Interface edits in a minibinder against a winged helix-turn-helix regulator

The target is a winged helix-turn-helix transcriptional regulator from Gammaproteobacteria.

Target sequence: MTDSTLQTKNTASKAKSRVAPCFALSLRKANRVLTQFYDRDMSPHGIKITQFAILRAVYYLGEATNRSLQNVLVLDQTTLSRNLKPLLRDGYLETRPGRDKREKVLQLTAAGKQLFHAAAEDWQQTQSDLKALLGDELIAQLLTVGDAIVDLKDTSS

Starting binder sequence: QEDDYEISEDDLVYFMRLYRRMGKAVARAEEAGSEDAEVLRRSKRTMRRRARELVEQYERQRAQ

In silico complex, binder last:
């Protein structure tokens, strides 16, 4: 009786750790800090890192639809719409009808291209600073882990 | 206008990552029988054309 009670207590303490790291919370904390780091460098341009990522994607795609942006940036519709609204309002993006009448095509304006290039210079410096602080190996691991997690979308069953 | 913006090797790598991600999106839409499959295939074809333009610009800049 007494030994069983003590053994159960010890077994519960060792077998069921309630303090094991949560993968989701660990990534969320890392992403929060990383986002703040980039957003400070984006602040002089009046945008956040997610908006820079949108401008960058449209720049290299040449033109994009909401659906293509959701897929290449891994953003849901609500998040994409929220970040597109200021970029459209401020004249950095514009829409036109696509070949499919049900689709609108996004492209950068002249002002959007100018903003992208100016912000890209500061973004490149932030990238270099992070490589210096974390080292090439840790950065490569970060990108590998990110891609592996995103690829979980392809495991439909 | 293209000559004002130099294309780097890193820019090409970035574009190829987007292209790979679009290809996976097309595959998922096709598997699901989604109405979006045709729209995404069109986007992928446009991206392939854009890839050729970016590579040609990069090579021209290196030749100077």
């Amino acid at each position: 009786m007494t030994d069983s009670t003590l053994q159960t207590k010890n077994t519960a303490s060792k077998a069921k750790s309630r303090v094991a790291p949560c993968f989701a919370l660990s990534l969320r904390k890392a992403n929060r800090v990383l986002t703040q780091f980039y957003d400070r460098d984006m602040s002089p341009h009046g945008i956040k890192i997610t908006q820079f990522a949108i401008l960058r994607a449209v720049y290299y795609l040449g033109e994009a639809t909401n659906r293509s942006l959701q897929n290449v940036l891994v953003l849901d519709q609500t998040t994409l719409s929220r970040n597109l609204k200021p970029l459209l309002r401020d004249g950095y993006l514009e829409t036109r009808p696509g070949r499919d009448k049900r689709e609108k095509v996004l492209q950068l304006t002249a002002a959007g291209k100018q903003l992208f290039h100016a912000a890209a210079e500061d973004w490149q410096q932030t990238q270099s600073d992070l490589k210096a602080l974390l080292g090439d190996e840790l950065i490569a691991q970060l990108l590998t882990v990110g891609d592996a997690i995103v690829d979980l979308k392809d495991t439909s069953s | 206008q293209e000559d004002d913006y130099e294309i780097s090797e890193d820019d090409l790598v970035y574009f190829m990552r987007l292209y790979r991600r679009m290809g996976k999106a097309v595959a998922r839409a096709e598997e699901a029988g989604s109405e979006d499959a045709e729209v995404l295939r069109r986007s992928k074809r446009t991206m392939r054309r854009r890839a050729r333009e970016l590579v040609e610009q990069y090579e021209r800049q290196r030749a100077q």

All structures and binding outcomes here are computed predictions, and none has been measured experimentally.

(1) Predicted affinity for M to Q at binder position 22: a decline from the parent, which is the starting design. On the binder's first helix, methionine lies against target S68 and V72. Glutamine trades that packing for a hydrogen bond to S68, and binder R42 loses its salt bridge to target E103. In this setting the polar contact apparently does not repay the losses, and the edit is dropped.

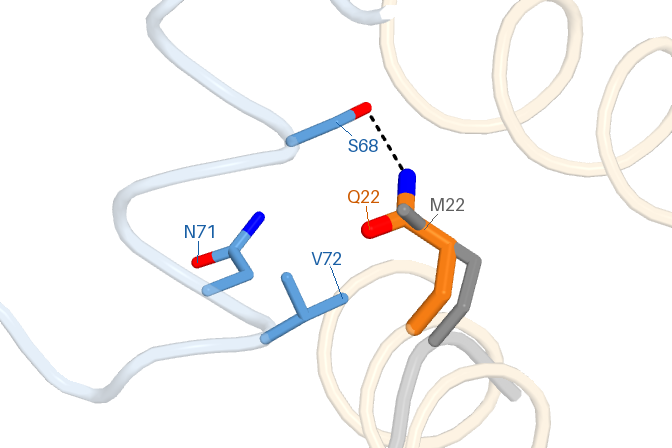
M to Q at position 22, with the old side chain in gray, the new one in orange and target S68, N71 and V72 in blue. In every panel, a dashed line is a polar contact in that particular model; only those that persist from model to model count as bonds in the text.

(2) For the candidate with R to Y at position 20 and A to L at position 25, predicted binding deteriorates. Tyrosine gives up the arginine's salt bridge to target D151. Leucine meets target N71 as alanine does, but nearby binder R21 loses its hold on target V72 and V74. Crowding by leucine is plausible, although neither edit is isolated. The parent stays.

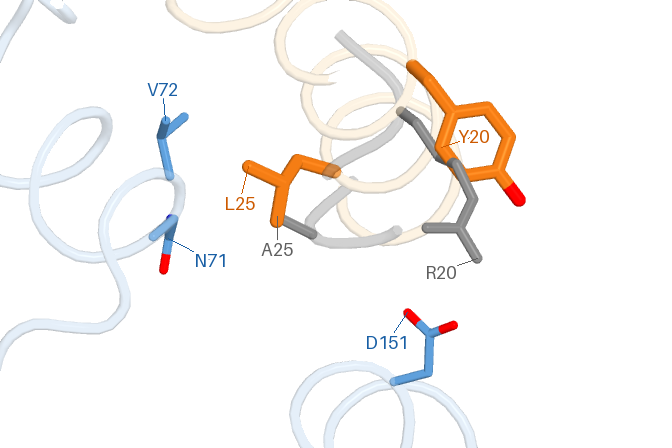
A to L at position 25 and R to Y at position 20, with target N71, V72 and D151.

(3) Carrying K to A at position 24 and L to D at position 40, the binder is predicted to bind far better than the parent. Alanine surrenders salt bridges to target D151 and D154. On the second helix, a leucine that only grazes target R67 and N71 becomes an aspartate that lies against R67 and forms a salt bridge with it. Binder Y14 and L18 also gain contact with target A57. Pairing with the positive R67 is a likely benefit, but this comparison cannot divide the credit. The candidate becomes the parent.

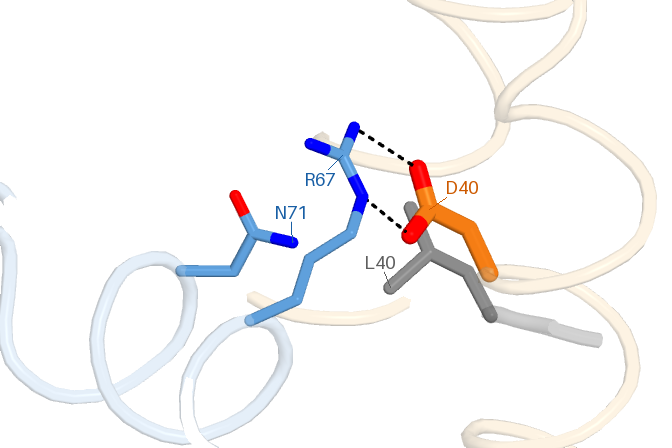
L to D at position 40, with target R67 and N71.

(4) Here Y to W at position 5 and R to E at position 20 keep predicted binding about steady. In the binder's opening loop, tryptophan retains contact with target H117 and exchanges target Y59 for A120. Glutamate loses the salt bridge to target D151, which suggests that this pairing is dispensable, unless the larger ring compensates. Neither edit is kept.

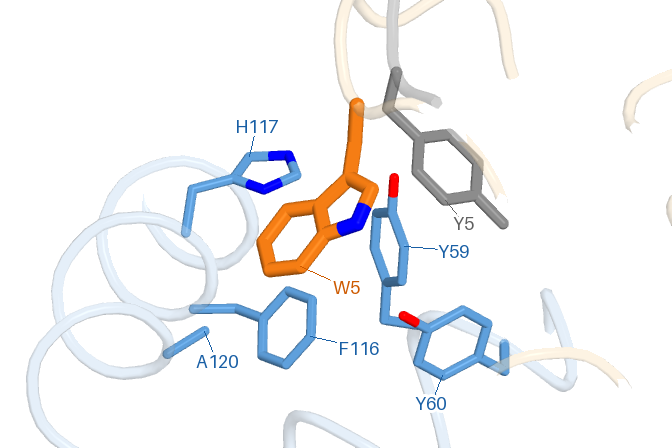
Y to W at position 5, with target Y59, H117 and A120.

(5) T to Y at position 46 is predicted to weaken binding greatly. Threonine, on the second helix, rests against target E63, whereas tyrosine reaches target L61 and G62. Binder M47 separates from target V72, and binder Y14 from target A57. The ring may be too bulky to fit without disturbing its neighbours, and the parent is retained.

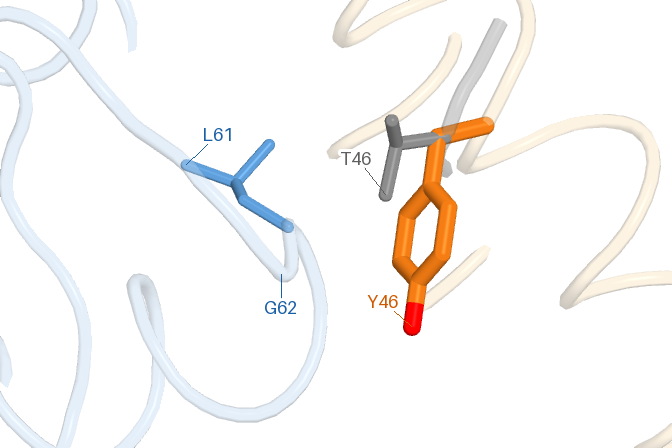
T to Y at position 46, with target L61 and G62 and the old binder overlaid on the new pose.

(6) Predicted affinity for L to G at position 18: a large decline from the parent. This first-helix leucine sits among the nonpolar target residues A57, L61 and V72, while glycine makes only glancing contact with V72. The edit probably leaves a hydrophobic patch unfilled and may also loosen the helix. It is discarded.

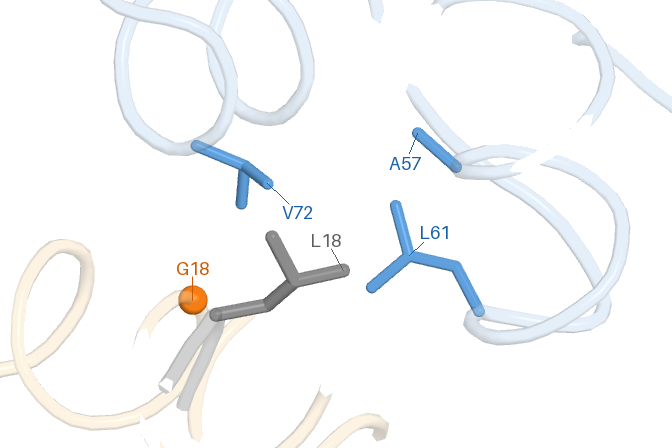
L to G at position 18, with target A57, L61 and V72.

(7) For the candidate with L to I at position 18 and R to Q at position 28, predicted binding deteriorates sharply. Isoleucine keeps target L61 and V72 but no longer reaches A57. Further along the helix, glutamine loses the arginine's packing against target K153 and its salt bridge to target D154. Altered branching, lost charge or both could be responsible, and neither edit is kept.

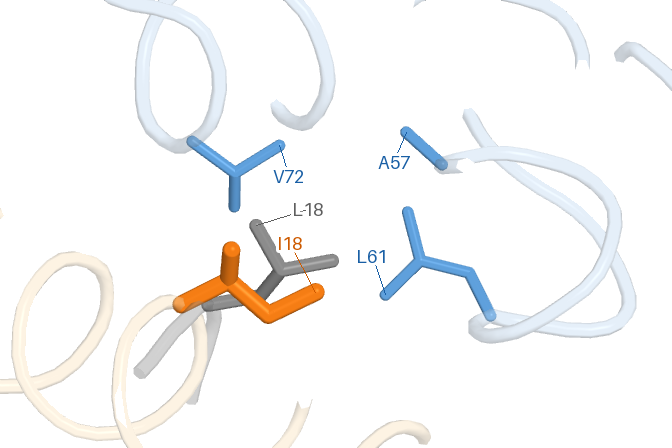
L to I at position 18, with target A57, L61 and V72.

(8) Carrying Y to F at position 5 and D to L at position 40, the binder is expected to bind worse than the parent. Phenylalanine holds target H117 but loses target Y59. Leucine still touches target R67 but cannot pair with its charge, a plausible though unisolated cause of the decline. The parent stays.

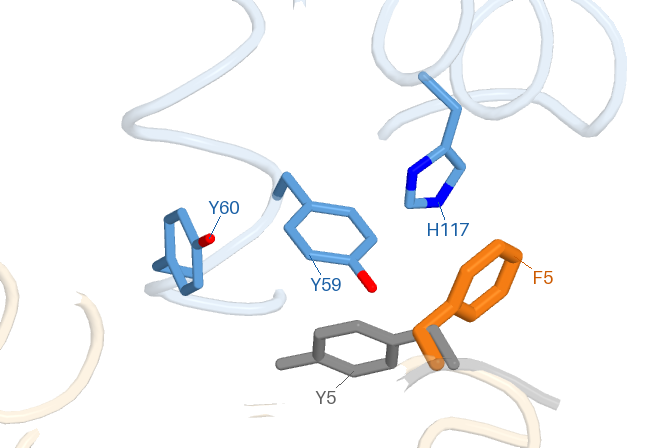
Y to F at position 5, with target Y59, Y60 and H117.

(9) Here F to W at position 15 lowers predicted binding. Phenylalanine, on the first helix, lies against target Y60 and L61. Tryptophan stays on Y60 and hydrogen bonds to its backbone but loses L61, while binder Y14 and L18 leave target A57. The larger ring seems to fit this nonpolar surface less well despite the added bond, and it is not adopted.

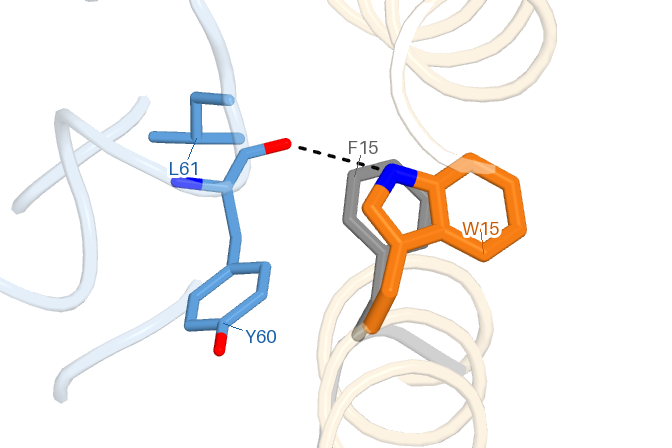
F to W at position 15, with target Y60 and L61.

(10) R to G at position 28 is predicted to weaken binding greatly. The arginine's contact with target K153 and salt bridge to target D154 disappear. The binder settles in a different position, and even its distant D11 loses target Y60. Despite lying near the positive K153, arginine thus appears to anchor this end of the first helix, although glycine's flexibility may also contribute. The edit is dropped.

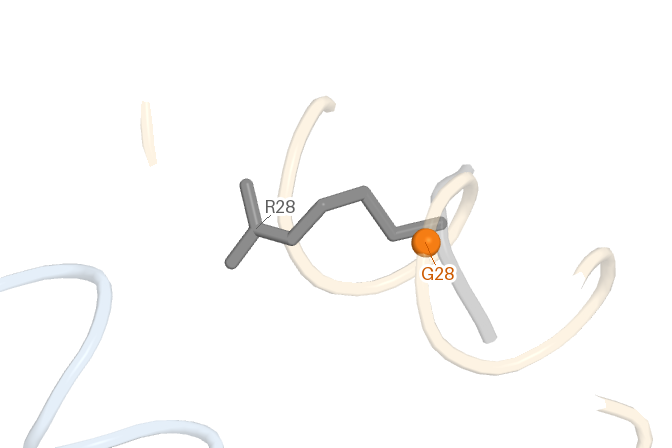
R to G at position 28, with the old binder overlaid on the new pose and no target residue near enough to draw.

(11) Predicted affinity for D to L at position 40 alone: a large decline from the parent. Leucine remains against target R67 without the salt bridge, and binder Y14 and M47 lose target A57 and V72, respectively. This reversal isolates the aspartate as a contributor to the gain in candidate 3, probably through its charge. The contacts do not explain why candidate 8 suffers less. Aspartate is retained.

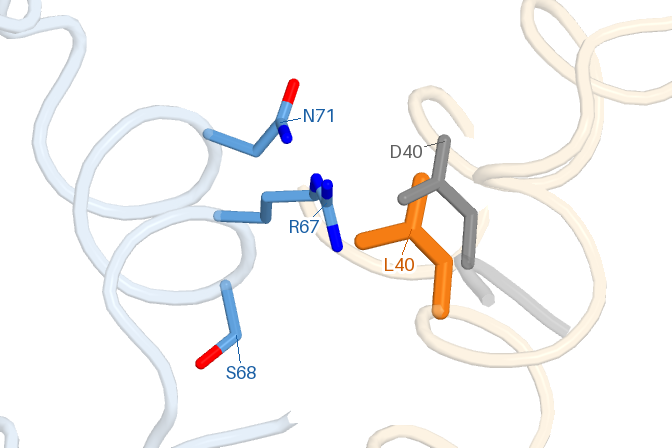
D to L at position 40, with target R67, S68 and N71.

(12) For the candidate with R to K at position 28, predicted binding deteriorates. Lysine hydrogen bonds to the backbone of target K153 but does not reproduce the salt bridge to target D154. Positive charge alone seems insufficient, perhaps because the pairing needs arginine's reach and broad guanidinium group. The parent stays.

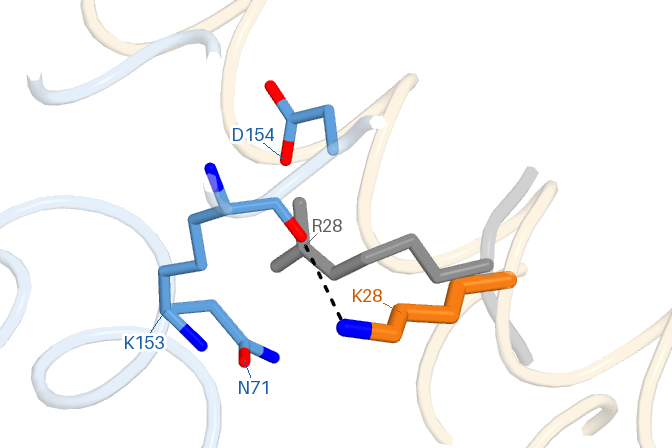
R to K at position 28, with target N71, K153 and D154.

(13) Carrying A to I at position 25, the binder is predicted to bind far worse than the parent. Both residues touch target N71, but with isoleucine, binder R21 makes new contacts with target N71 and D154, while binder F15 loses target L61 and binder Y14 loses target A57. Together with candidate 2, this suggests that bulk here disturbs the seating of the first helix. Alanine is retained.

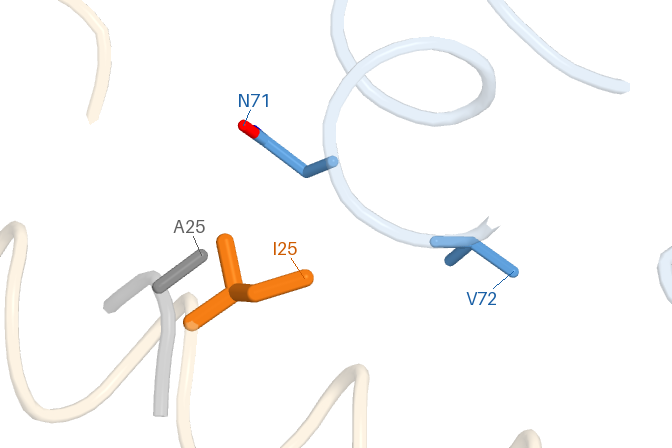
A to I at position 25, with target N71 and V72.

(14) Here F to E at position 15 sharply lowers predicted binding. The ring that covers target Y60 and L61 is gone, and the binder cannot be placed reliably, so no new contacts can be described. A carboxylate is probably costly to bury against this largely nonpolar surface. The edit is discarded.

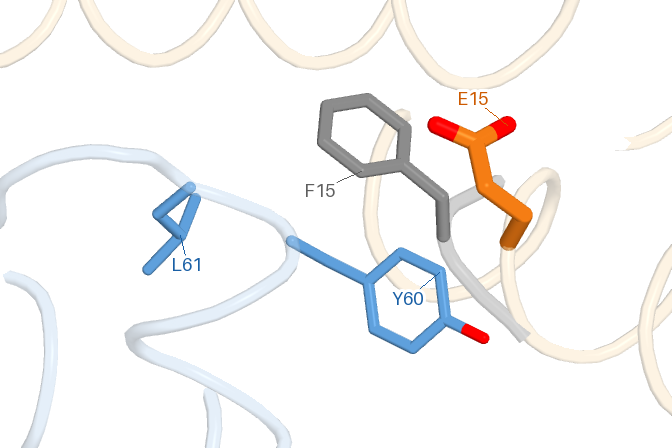
F to E at position 15, with target Y60 and L61.

(15) M to Q at position 22, now in a parent carrying A24 and D40, is predicted to strengthen binding. Methionine's packing against target S68 and V72 gives way to a hydrogen bond to target N71, and binder D40 also bonds to N71. In candidate 1 the same glutamine bonds to S68 instead, so its value may depend on a polar network shared with D40. Binder Y14 loses target A57 here too, so that loss alone need not mean a decline. This candidate becomes the parent.

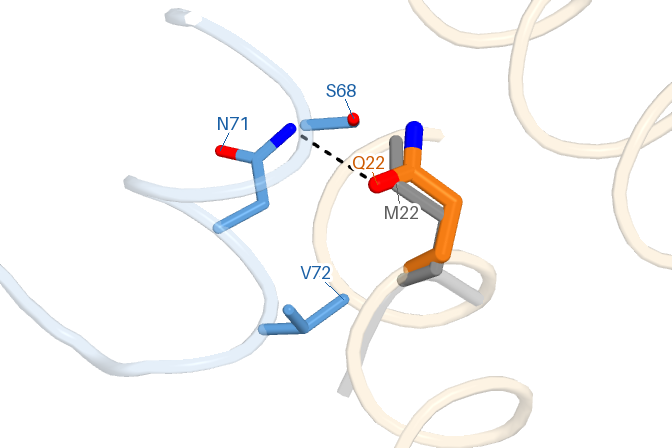
M to Q at position 22, with target S68, N71 and V72.

(16) Predicted affinity for R to L at position 17 with L to A at position 54: a large decline from the parent. Position 17 loses its salt bridge to target D147, and position 54 its faint contact with target Y60. The binder moves, breaking the bond between its Q22 and target N71. The salt bridge is the more conspicuous direct loss, but the edits are not separated. Both are dropped.

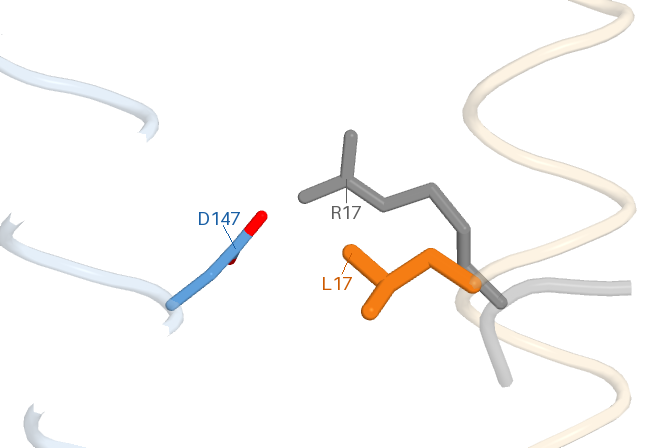
R to L at position 17, with target D147.

(17) For the candidate with R to Q at position 21 and R to K at position 50, predicted binding deteriorates sharply. Glutamine stays against target V72 but loses the salt bridge to target D147. On the second helix, lysine keeps target L61 but lacks the arginine's contact with target G62 and its hydrogen bonds to the backbone of target Y59 and Y60. Either guanidinium group may be important, and the parent keeps both.

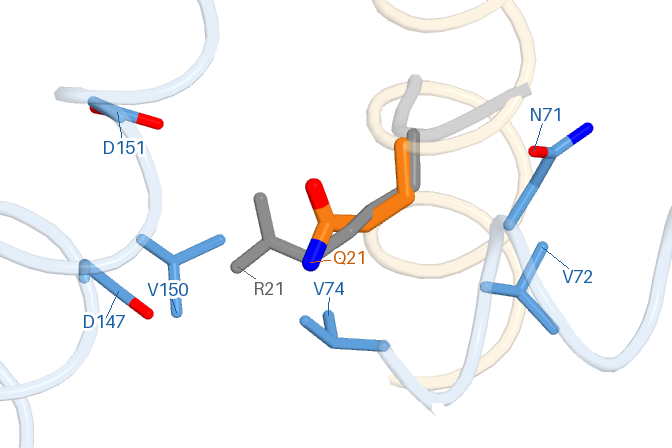
R to Q at position 21, with target V72, D147 and neighbouring residues.

(18) Carrying F to S at position 15 and Q to N at position 22, the binder is expected to bind far worse than the parent. Serine only brushes target Y60 and loses L61, while the shorter asparagine makes no hydrogen bond to target N71. The binder is displaced, and its D3 loses hydrogen bonds to target Y59 and H117. Either shortened side chain could account for this, and neither is kept.

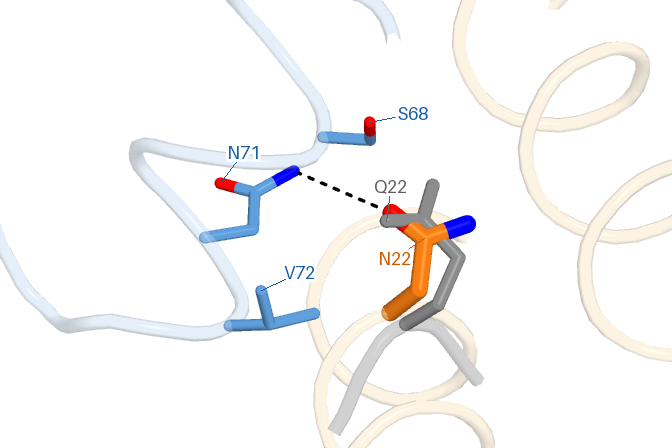
Q to N at position 22, with target S68, N71 and V72.

(19) Here R to K at position 17 and A to K at position 24 keep predicted binding about steady. Binder K17 fails to maintain the salt bridge to target D147, whereas K24 restores those to target D151 and D154. The effects may cancel, or both may be small. The parent is retained.

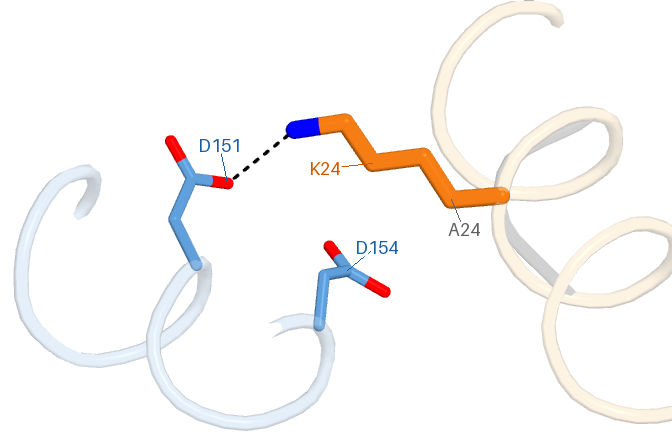
A to K at position 24, with target D151 and D154.

The best design overall is candidate 15, which is predicted to bind far better than the start and has a confidently modelled interface. It carries M to Q at position 22, K to A at position 24 and L to D at position 40.

Final binder sequence: QEDDYEISEDDLVYFMRLYRRQGAAVARAEEAGSEDAEVDRRSKRTMRRRARELVEQYERQRAQ

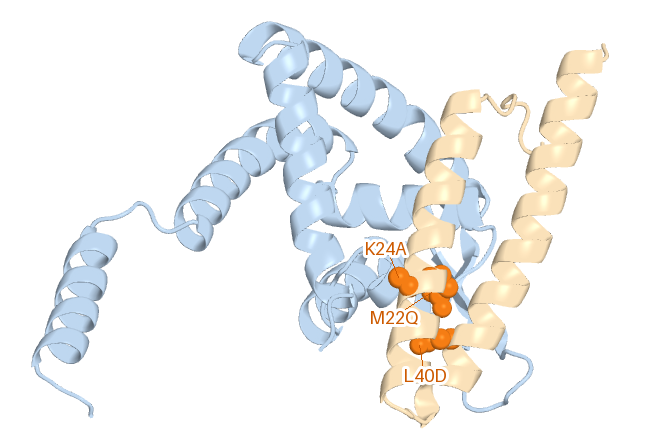
The final complex, with the target in pale blue, the binder in pale orange and side chains that differ from the start as orange spheres.

Against this target, the predictions favor a closely fitted nonpolar center, with binder F15 on target Y60 and L61, and binder L18 among target A57, L61 and V72. Beside it they favor aspartate at position 40 to pair with target R67 and, with D40 and A24 present, glutamine at position 22 to bond to target N71. Arginine is preferred at position 28, facing target D154. Paired edits give less direct support for arginines at positions 17 and 21, facing target D147, and at position 50, facing the backbone of target Y59 and Y60. Positions 5, 20 and 24 appear more tolerant, although none is edited alone. The predictions disfavor bulky side chains at positions 25 and 46, glycine at 18 or 28, an acidic or oversized residue at 15, and leucine in place of the aspartate at 40.